# Fitting a minibinder to a phage minor head protein

How does a small protein cover greasy side chains without stranding the charges around them? That is the problem posed by this helical site on a phage minor head protein from Elizabethkingia, where leucines and aromatic rings lie among glutamines, lysines and arginines.

The target, possibly a single domain of the protein: MNSQRDIFLALHSNYEKKAFRMILKEFRKLLKGIPFDNITMENARHVILLNINEESLRNVMQKVYLTIGLQYGRIVEKAIRKEEKAFRPYGLFSRAFQFFVYNFFRNEGGFMIRSLTETMSTQVMNEMSKGIEQGETLKQMQERVRKTVNKPDFYRWQAMRIARTETTTAMNAAKEIAVDESGLVVEKVWVHGHPKQSRVDHLAMDGRAVAGNENFKLPSGVEMKYPGDKSGGASETINCTCTFSYKPKRDENGRLIFKD

The starting 79-residue minibinder: MKKKLSKAEKEEAERIKEELYDFVRVMKKKSIKGITKKELYNLLANLASVLMDFYGLDPDSVDFDDLFEELLDLFFGRR

In silico complex, binder last:
């Protein structure tokens, strides 16, 4: 249990840094493309949303998930194959995870990206309102917007929070899929990540077990397949670093039990 | 400046092509709907980029653009 936590957190730290750099690079590219000289009070939100757009953010997030989840999930698959002395075709995890990423960003991942673009556009509109209250000219307001979006605090905190949150989801989704594709009957056990700001209900989950085909039920009543499962909503997923361990079930002769 | 691929590098590039073909063939078999050509191209490019990194291929040493066009034709063409 503790060794799985330590391995997960060490890899999470490395993958989080990679995710952060990828997301930050994309933000800087998108922000640099904003035509500030064309911004007016009437078009500002539209111009921001056109440039910091959902398609570009979805594309970089797909790449983040593929990068992190395929690497981590192959580590898990390799460990499982060593345990079962594998007779299964190599690569079943990779295909299943690729389809997870495709479906995820057409469905569940879209709300996160929309929430981000709405947050950033609202911050710009709030700054423009301040400029109007101060009697600024159009050019002064354009410069205010330029200064706002170029502050590292405008996008770095968002990139850091997203990187931490999405690395957890990508890693745990990859682990869950790798375990599922193994064909083993397992028990899943919640493993608390011990972040600086710990959620009391996630700490209470530490050590709780469910069957491999079942969801964890959190104290709030929310069900999650794994830590970071987006069905848990923002309150149960943002800045989470929890994981799960798996325990293969064995028969009375010590042999692994496989799903039908 | 492009490098010539070693035998091992050619084998890894072929493995990537096979994984991309398998992915698109399964998408077509599952009758995936609503994806645009641009969306599928971007997904394939991202998958190729990640797979090249996994196999240690220099992204500048291999050009998959013709393959991507073939895969788009495979997916969007008549059954």
């Amino acid at each position: 249990m503790n060794s799985q936590r330590d391995i997960f957190l060490a890899l999470h730290s490395n993958y989080e840094k990679k995710a952060f750099r990828m997301i930050l690079k994309e933000f800087r590219k998108l922000l640099k493309g904003i035509p500030f000289d064309n911004i007016t009070m009437e078009n500002a939100r539209h111009v921001i949303l056109l440039n910091i757009n959902e398609e570009s953010l979805r594309n970089v997030m797909q790449k983040v998930y593929l990068t992190i989840g395929l690497q981590y999930g192959r580590i898990v698959e390799k460990a499982i194959r060593k345990e079962e002395k594998a007779f299964r075709p190599y690569g079943l995890f990779s295909r299943a995870f690729q389809f997870f990423v495709y479906n995820f960003f057409r469905n569940e991942g879209g709300f996160m990206i929309r929430s981000l673009t709405e947050t950033m556009s609202t911050q710009v509109m709030n700054e423009m309102s301040k400029g109007i209250e101060q009697g600024e000219t159009l050019k002064q307001m354009q410069e205010r917007v330029r200064k706002t979006v170029n502050k590292p605090d405008f996008y770095r905190w968002q990139a850091m929070r997203i990187a931490r949150t999405e690395t957890t989801t990508a890693m745990n989704a990859a682990k869950e899929i790798a375990v599922d594709e193994s064909g083993l009957v397992v028990e899943k056990v919640w493993v608390h990540g011990h972040p600086k700001q710990s959620r009391v209900d996630h700490l209470a989950m530490d050590g709780r077990a469910v069957a491999g085909n079942e969801n964890f039920k959190l104290p709030s009543g929310v069900e999650m397949k794994y830590p970071g499962d987006k069905s848990g909503g923002a309150s149960e997923t943002i800045n989470c670093t929890c994981t799960f361990s798996y325990k293969p079930k064995r028969d009375e002769n010590g042999r692994l039990i496989f799903k039908d | 400046m492009k490098k010539k691929l070693s035998k091992a590098e050619k084998e890894e590039a072929e493995r990537i092509k096979e994984e991309l073909y398998d992915f698109v063939r399964v998408m077509k078999k599952k009758s995936i709907k609503g994806i645009t050509k641009k969306e599928l191209y971007n997904l394939l490019a991202n998958l190729a980029s990640v797979l090249m990194d996994f196999y240690g291929l220099d992204p500048d040493s291999v050009d998959f653009d013709d393959l991507f066009e073939e895969l788009l034709d495979l997916f969007f063409g008549r059954r």

All structures and outcomes here are computed rather than measured, with each effect drawn from a comparison of predicted interfaces. Swaps are always in the binder, and each mutant is built on and compared with the running best, initially the starting design.

## Lys33Tyr + Val50Pro

What do a loop tyrosine and a proline in helix 2 do?

Result: A large predicted loss. Val50 originally rests against target Leu66 and Thr67, while Lys33 only grazes the target. The mutant cannot be placed reliably. Proline plausibly disrupts the helix, though neither swap is tested alone.

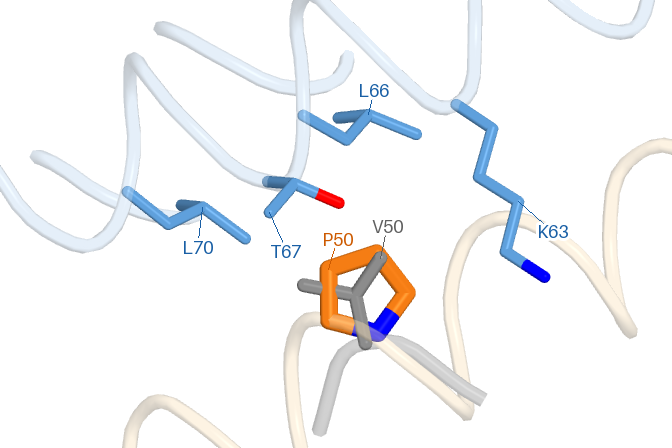
Val50Pro near target Leu66 and Thr67, with the old side chain gray, the new one orange and target residues blue. The close-ups each come from a single predicted structure, whose polar contacts are dashed; the text goes by what most predictions agree on, which may be fewer bonds.

## Asn46Glu + Phe54Trp

How does helix 2 respond to an acid and a larger ring?

Result: The mutant scores far below the start. Asn46 had hydrogen-bonded to target Asn59, and Phe54 had touched target Leu70, Gln71 and Arg74. No dependable arrangement emerges afterward, so contacts cannot assign the blame.

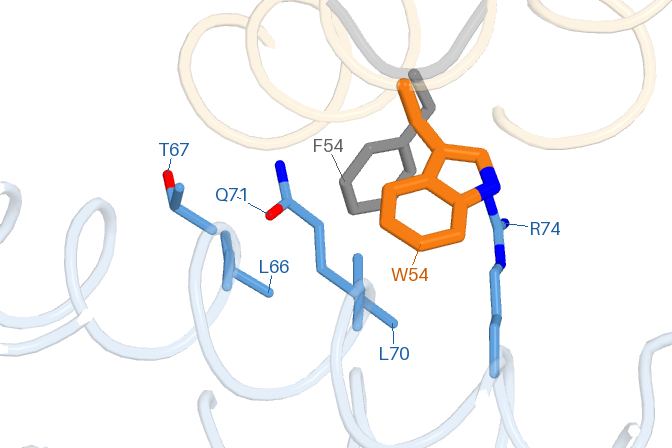
Phe54Trp, overlaid on the earlier design's pose, near target Leu70, Gln71 and Arg74.

## Arg15Lys + Glu19Asp + Asp22Glu + Val50Ala

What about three charge-preserving swaps in helix 1 and a smaller residue in helix 2?

Result: The set is predicted to be tolerated, but is not kept. Lys15 and Asp19 make no lasting target contact. Glu22 touches target Arg95 without the former salt bridge. Ala50 keeps target Leu66 but loses Thr67, while binder Asp53 gains a hydrogen bond to target Gln71, perhaps compensating.

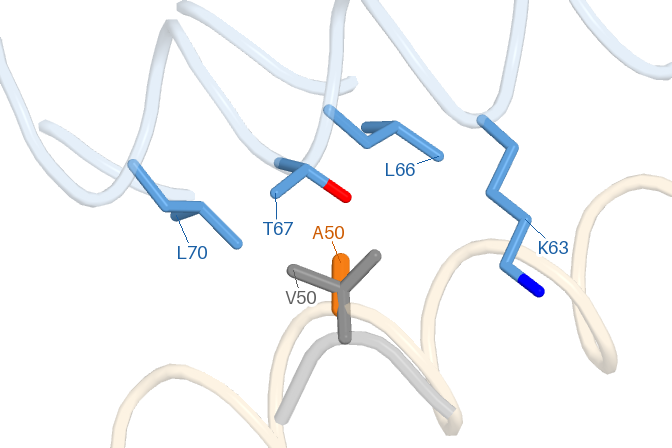
Val50Ala beside target Leu66 and Thr67.

## Asp22Glu + Phe23Met

What if helix 1 gets a longer acid and trades a ring for a flexible chain?

Result: In silico it is a tie, and the start stays. Position 22 loses its salt bridge to target Arg95, and Met23 retains target Gln98 but not Phe99. The contacts do not explain why this costs so little.

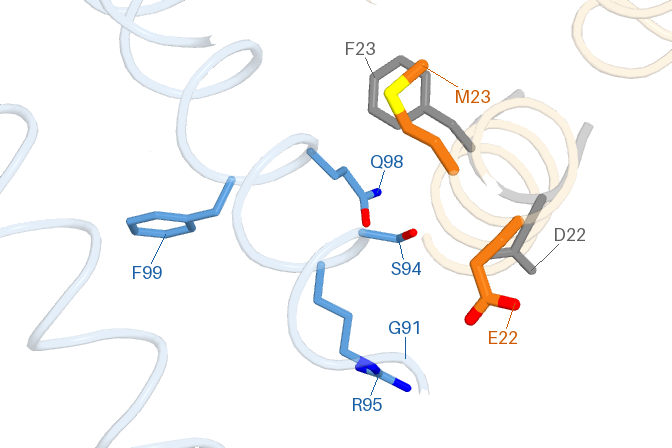
Phe23Met and Asp22Glu with target Arg95, Gln98 and Phe99.

## Phe23Ser + Ile32Leu

How does a small polar residue in helix 1 fare alongside a loop leucine?

Result: The pair scores level with the start and is set aside. Ser23 replaces the ring's packing with a hydrogen bond to target Gln98. Leu32 reaches target Phe99 as well as Tyr102, possibly covering for the missing ring.

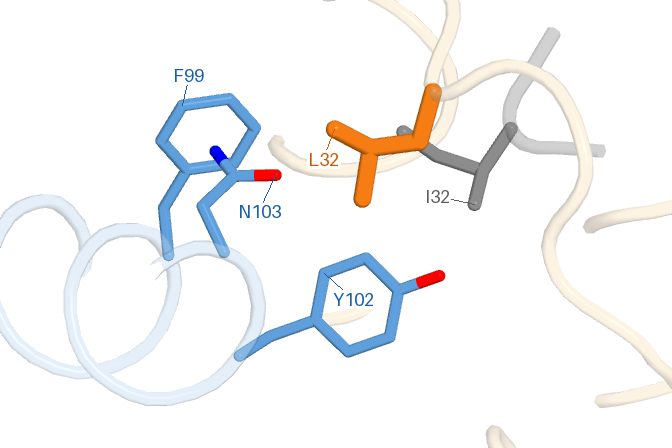
Ile32Leu next to target Phe99 and Tyr102.

## Phe54Leu

What happens when leucine replaces this helix 2 ring?

Result: The mutant outperforms the start in silico and becomes the running best. Leu54 still meets target Gln71 and Arg74, with less contact to Leu70. Binder Tyr55 now reaches target Arg74, and binder Glu19 hydrogen-bonds to target Ser94. The smaller side chain may let its neighbors settle.

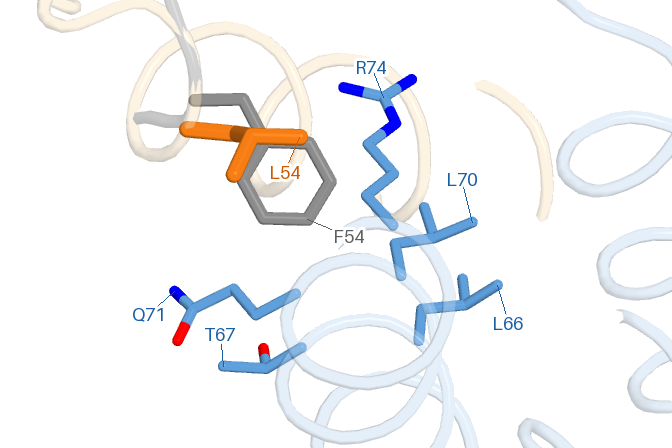
Phe54Leu among target Leu70, Gln71 and Arg74.

## Val26Ile + Val50Ile + Asp53Leu + Leu54Phe

What does extra hydrophobic bulk on both helices do?

Result: It is predicted to be severely damaging. Ile26 lets go of target Arg95 and Phe99, and Leu53 cannot form the aspartate's salt bridge to target Lys18. Ile50 trades target Thr67 for Lys63, and Phe54 trades target Gln71 for Leu92. Any of these could contribute.

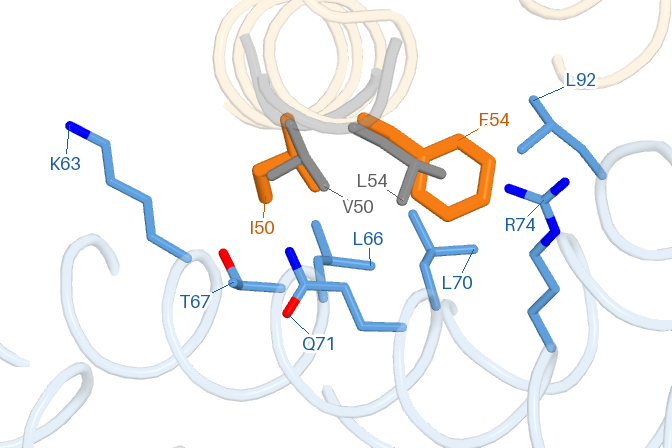
Val50Ile and Leu54Phe with target Lys63, Leu66, Arg74 and Leu92.

## Asp22Glu + Val26Phe + Ser31Gly + Ile32Val

How do a longer acid and a new ring in helix 1 combine with smaller loop residues?

Result: A predicted gain, and all four swaps carry forward. Phe26 lies against target Arg95 and Phe99, as valine did, but offers a broader face. Val32 adds target Phe99, and Gly31 has no stable partner. Better coverage of that target ring may outweigh the salt bridge lost at position 22, though no swap earns individual credit.

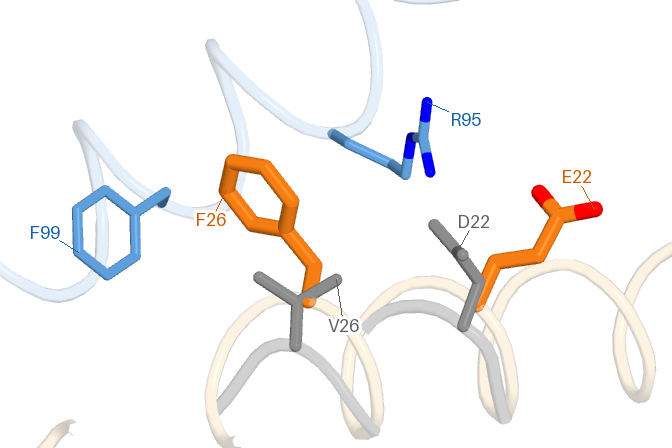
Val26Phe and Asp22Glu beside target Arg95 and Phe99.

## Val50Ile

What difference does one added carbon in helix 2 make?

Result: The mutant underperforms heavily in silico. Valine touches target Lys63, Leu66 and Thr67, whereas isoleucine keeps only Leu66. The binder shifts, and its Glu39 loses a salt bridge to target Arg106. This spot appears short of room.

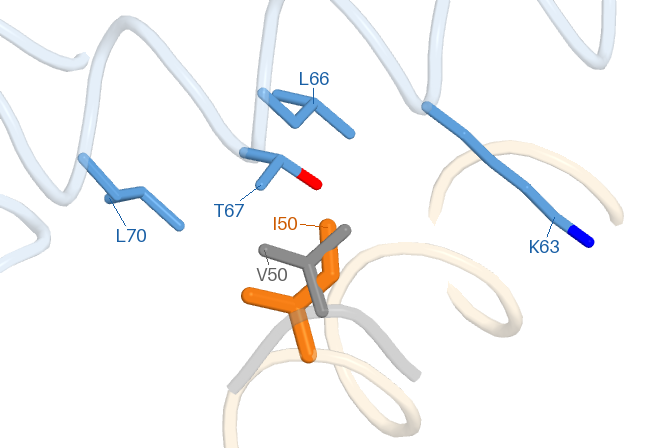
Val50Ile near target Lys63, Leu66 and Thr67.

## Ser49Asp

What comes of placing a helix 2 acid near a target lysine?

Result: The swap is computed to be neutral and is not retained. Serine only brushes target Lys63, while aspartate forms a salt bridge with it. The cost of pulling water off both charges may cancel the attraction.

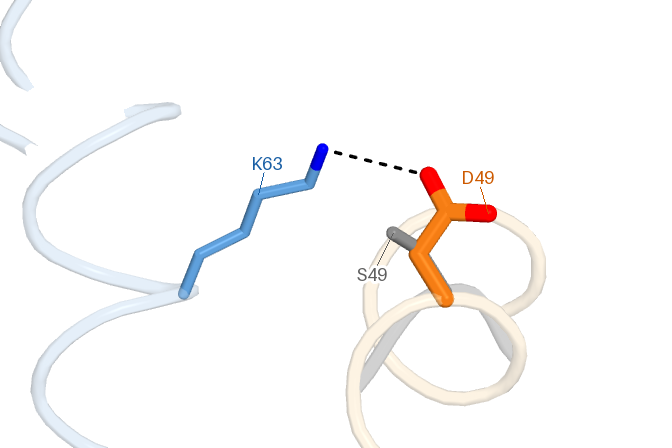
Ser49Asp with target Lys63.

## Leu43Phe

How does an aromatic ring do earlier in helix 2?

Result: It is predicted to be advantageous and joins the running best. Leucine leans on target Tyr102 alone, while phenylalanine also reaches target Gln62, Leu66 and Val101. The ring seems to fill space between the target's helices. Binder Met27 also picks up target Phe99.

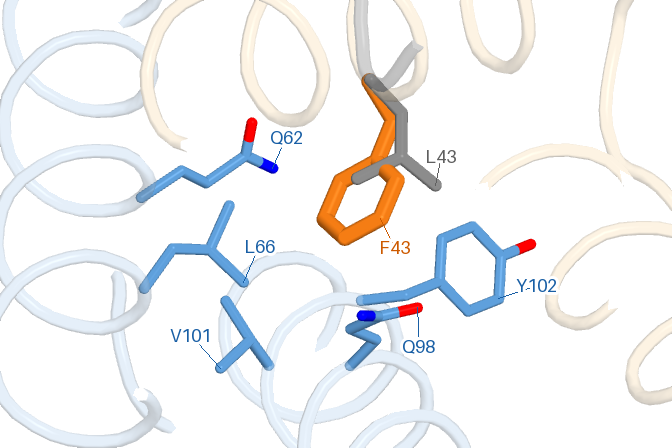
Leu43Phe among target Gln62, Leu66, Val101 and Tyr102.

## Phe23Met

What does this helix 1 methionine do alone, in the current design?

Result: The mutant scores below the running best. Met23 leaves target Phe99 for Phe93, Phe97 and Val101 as the binder moves, and binder Met27 loses target Phe99 and Tyr102. Methionine and serine were tolerated here in earlier pairs, so the ring's value probably depends on its surroundings.

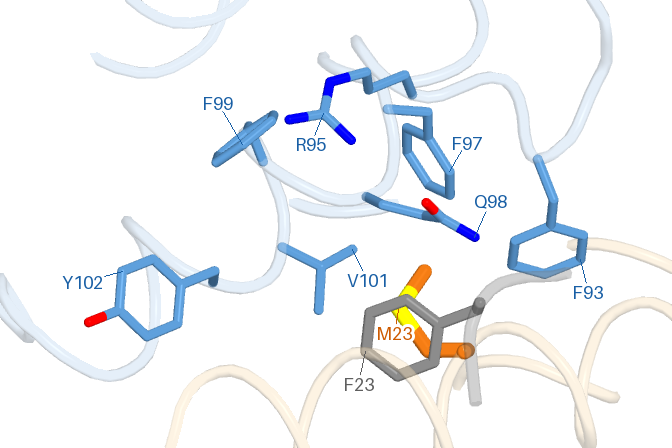
Phe23Met with target Phe93, Phe97, Gln98 and Phe99.

## Ile35Val + Val50Ala

What follows from trimming both the loop and helix 2?

Result: The pair is computed to be favorable and is kept. Val35 draws back from target Tyr102, which binder Phe23 and Glu39 now engage, the latter with a hydrogen bond. Ala50 retains target Leu66 and Thr67 but drops Lys63. Trimming may allow a closer fit, although Val50Ala also appeared in a neutral mutant and is never isolated.

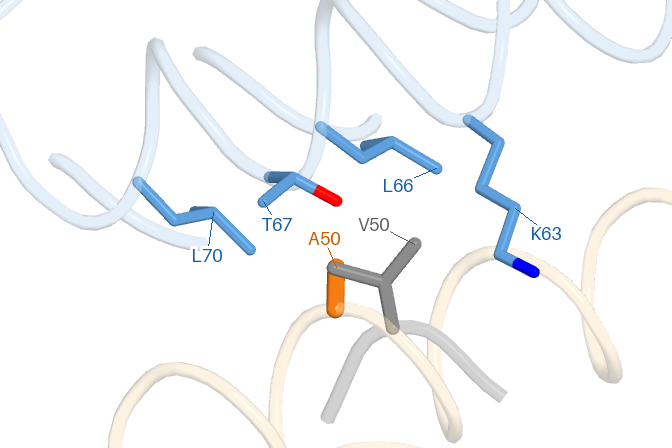
Val50Ala near target Lys63, Leu66 and Thr67.

## Ser61Ala

Does removing a loop hydroxyl matter?

Result: There is no predicted change of note, and serine stays. Neither residue holds a contact with the target.

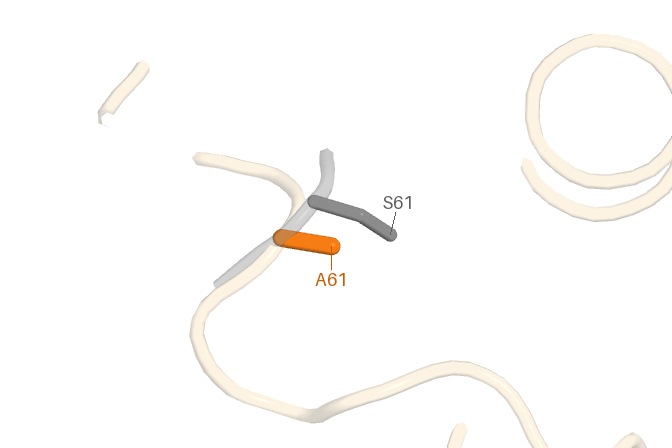
Ser61Ala, with no target residue close enough to draw.

## Lys3Arg

And exchanging positive residues near the binder's N-terminus?

Result: The mutant scores about even and is not adopted. Both lysine and arginine sit away from the interface in this loop.

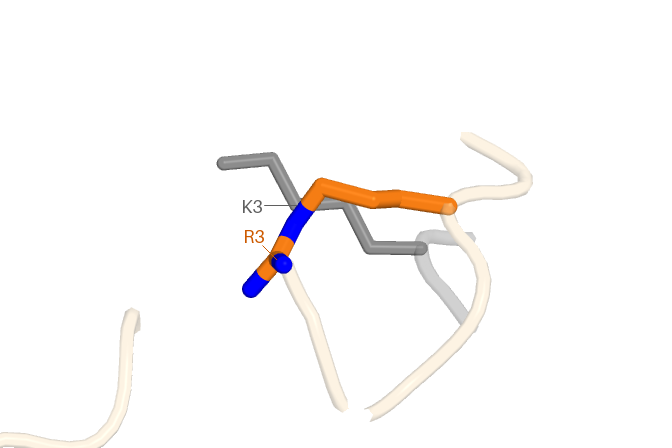
Lys3Arg, with no target residue nearby.

## The overall best design

The best design carries Asp22Glu + Val26Phe + Ser31Gly + Ile32Val + Ile35Val + Leu43Phe + Val50Ala + Phe54Leu. It far outperforms the start in silico, and its interface is predicted with confidence.

Its sequence: MKKKLSKAEKEEAERIKEELYEFVRFMKKKGVKGVTKKELYNFLANLASALMDLYGLDPDSVDFDDLFEELLDLFFGRR

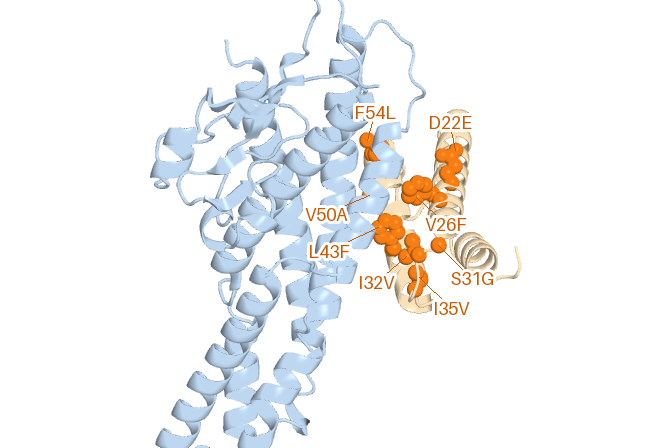
The final complex, with the target pale blue, the binder pale orange and side chains that differ from the start as orange spheres.

## What this target wants

The predictions favor hydrophobic cover for target Phe99 and Tyr102, supplied by binder Phe23, Phe26, Met27 and Val32. In binder helix 2, the clearest single-swap evidence supports a ring at position 43, spanning target Leu66 and Tyr102, and leucine over phenylalanine at 54. Between them, Leu47 and a small residue at 50, alanine or valine, cover target Leu66.

Around this core, the favored design keeps polar partners: binder Lys38, Glu39 and Asp53 pair with target Glu55, Arg106 and Lys18, respectively, and binder Asn46 hydrogen-bonds to target Asn59. An added salt bridge to target Lys63 brings no predicted benefit, nor do remote swaps.

The predictions argue most directly against isoleucine at binder position 50 and, once the surrounding rings are installed, methionine at 23. Pro50, Glu46, Trp54, Ile26 and Leu53 also deserve caution in the binder, though each appears only alongside other swaps.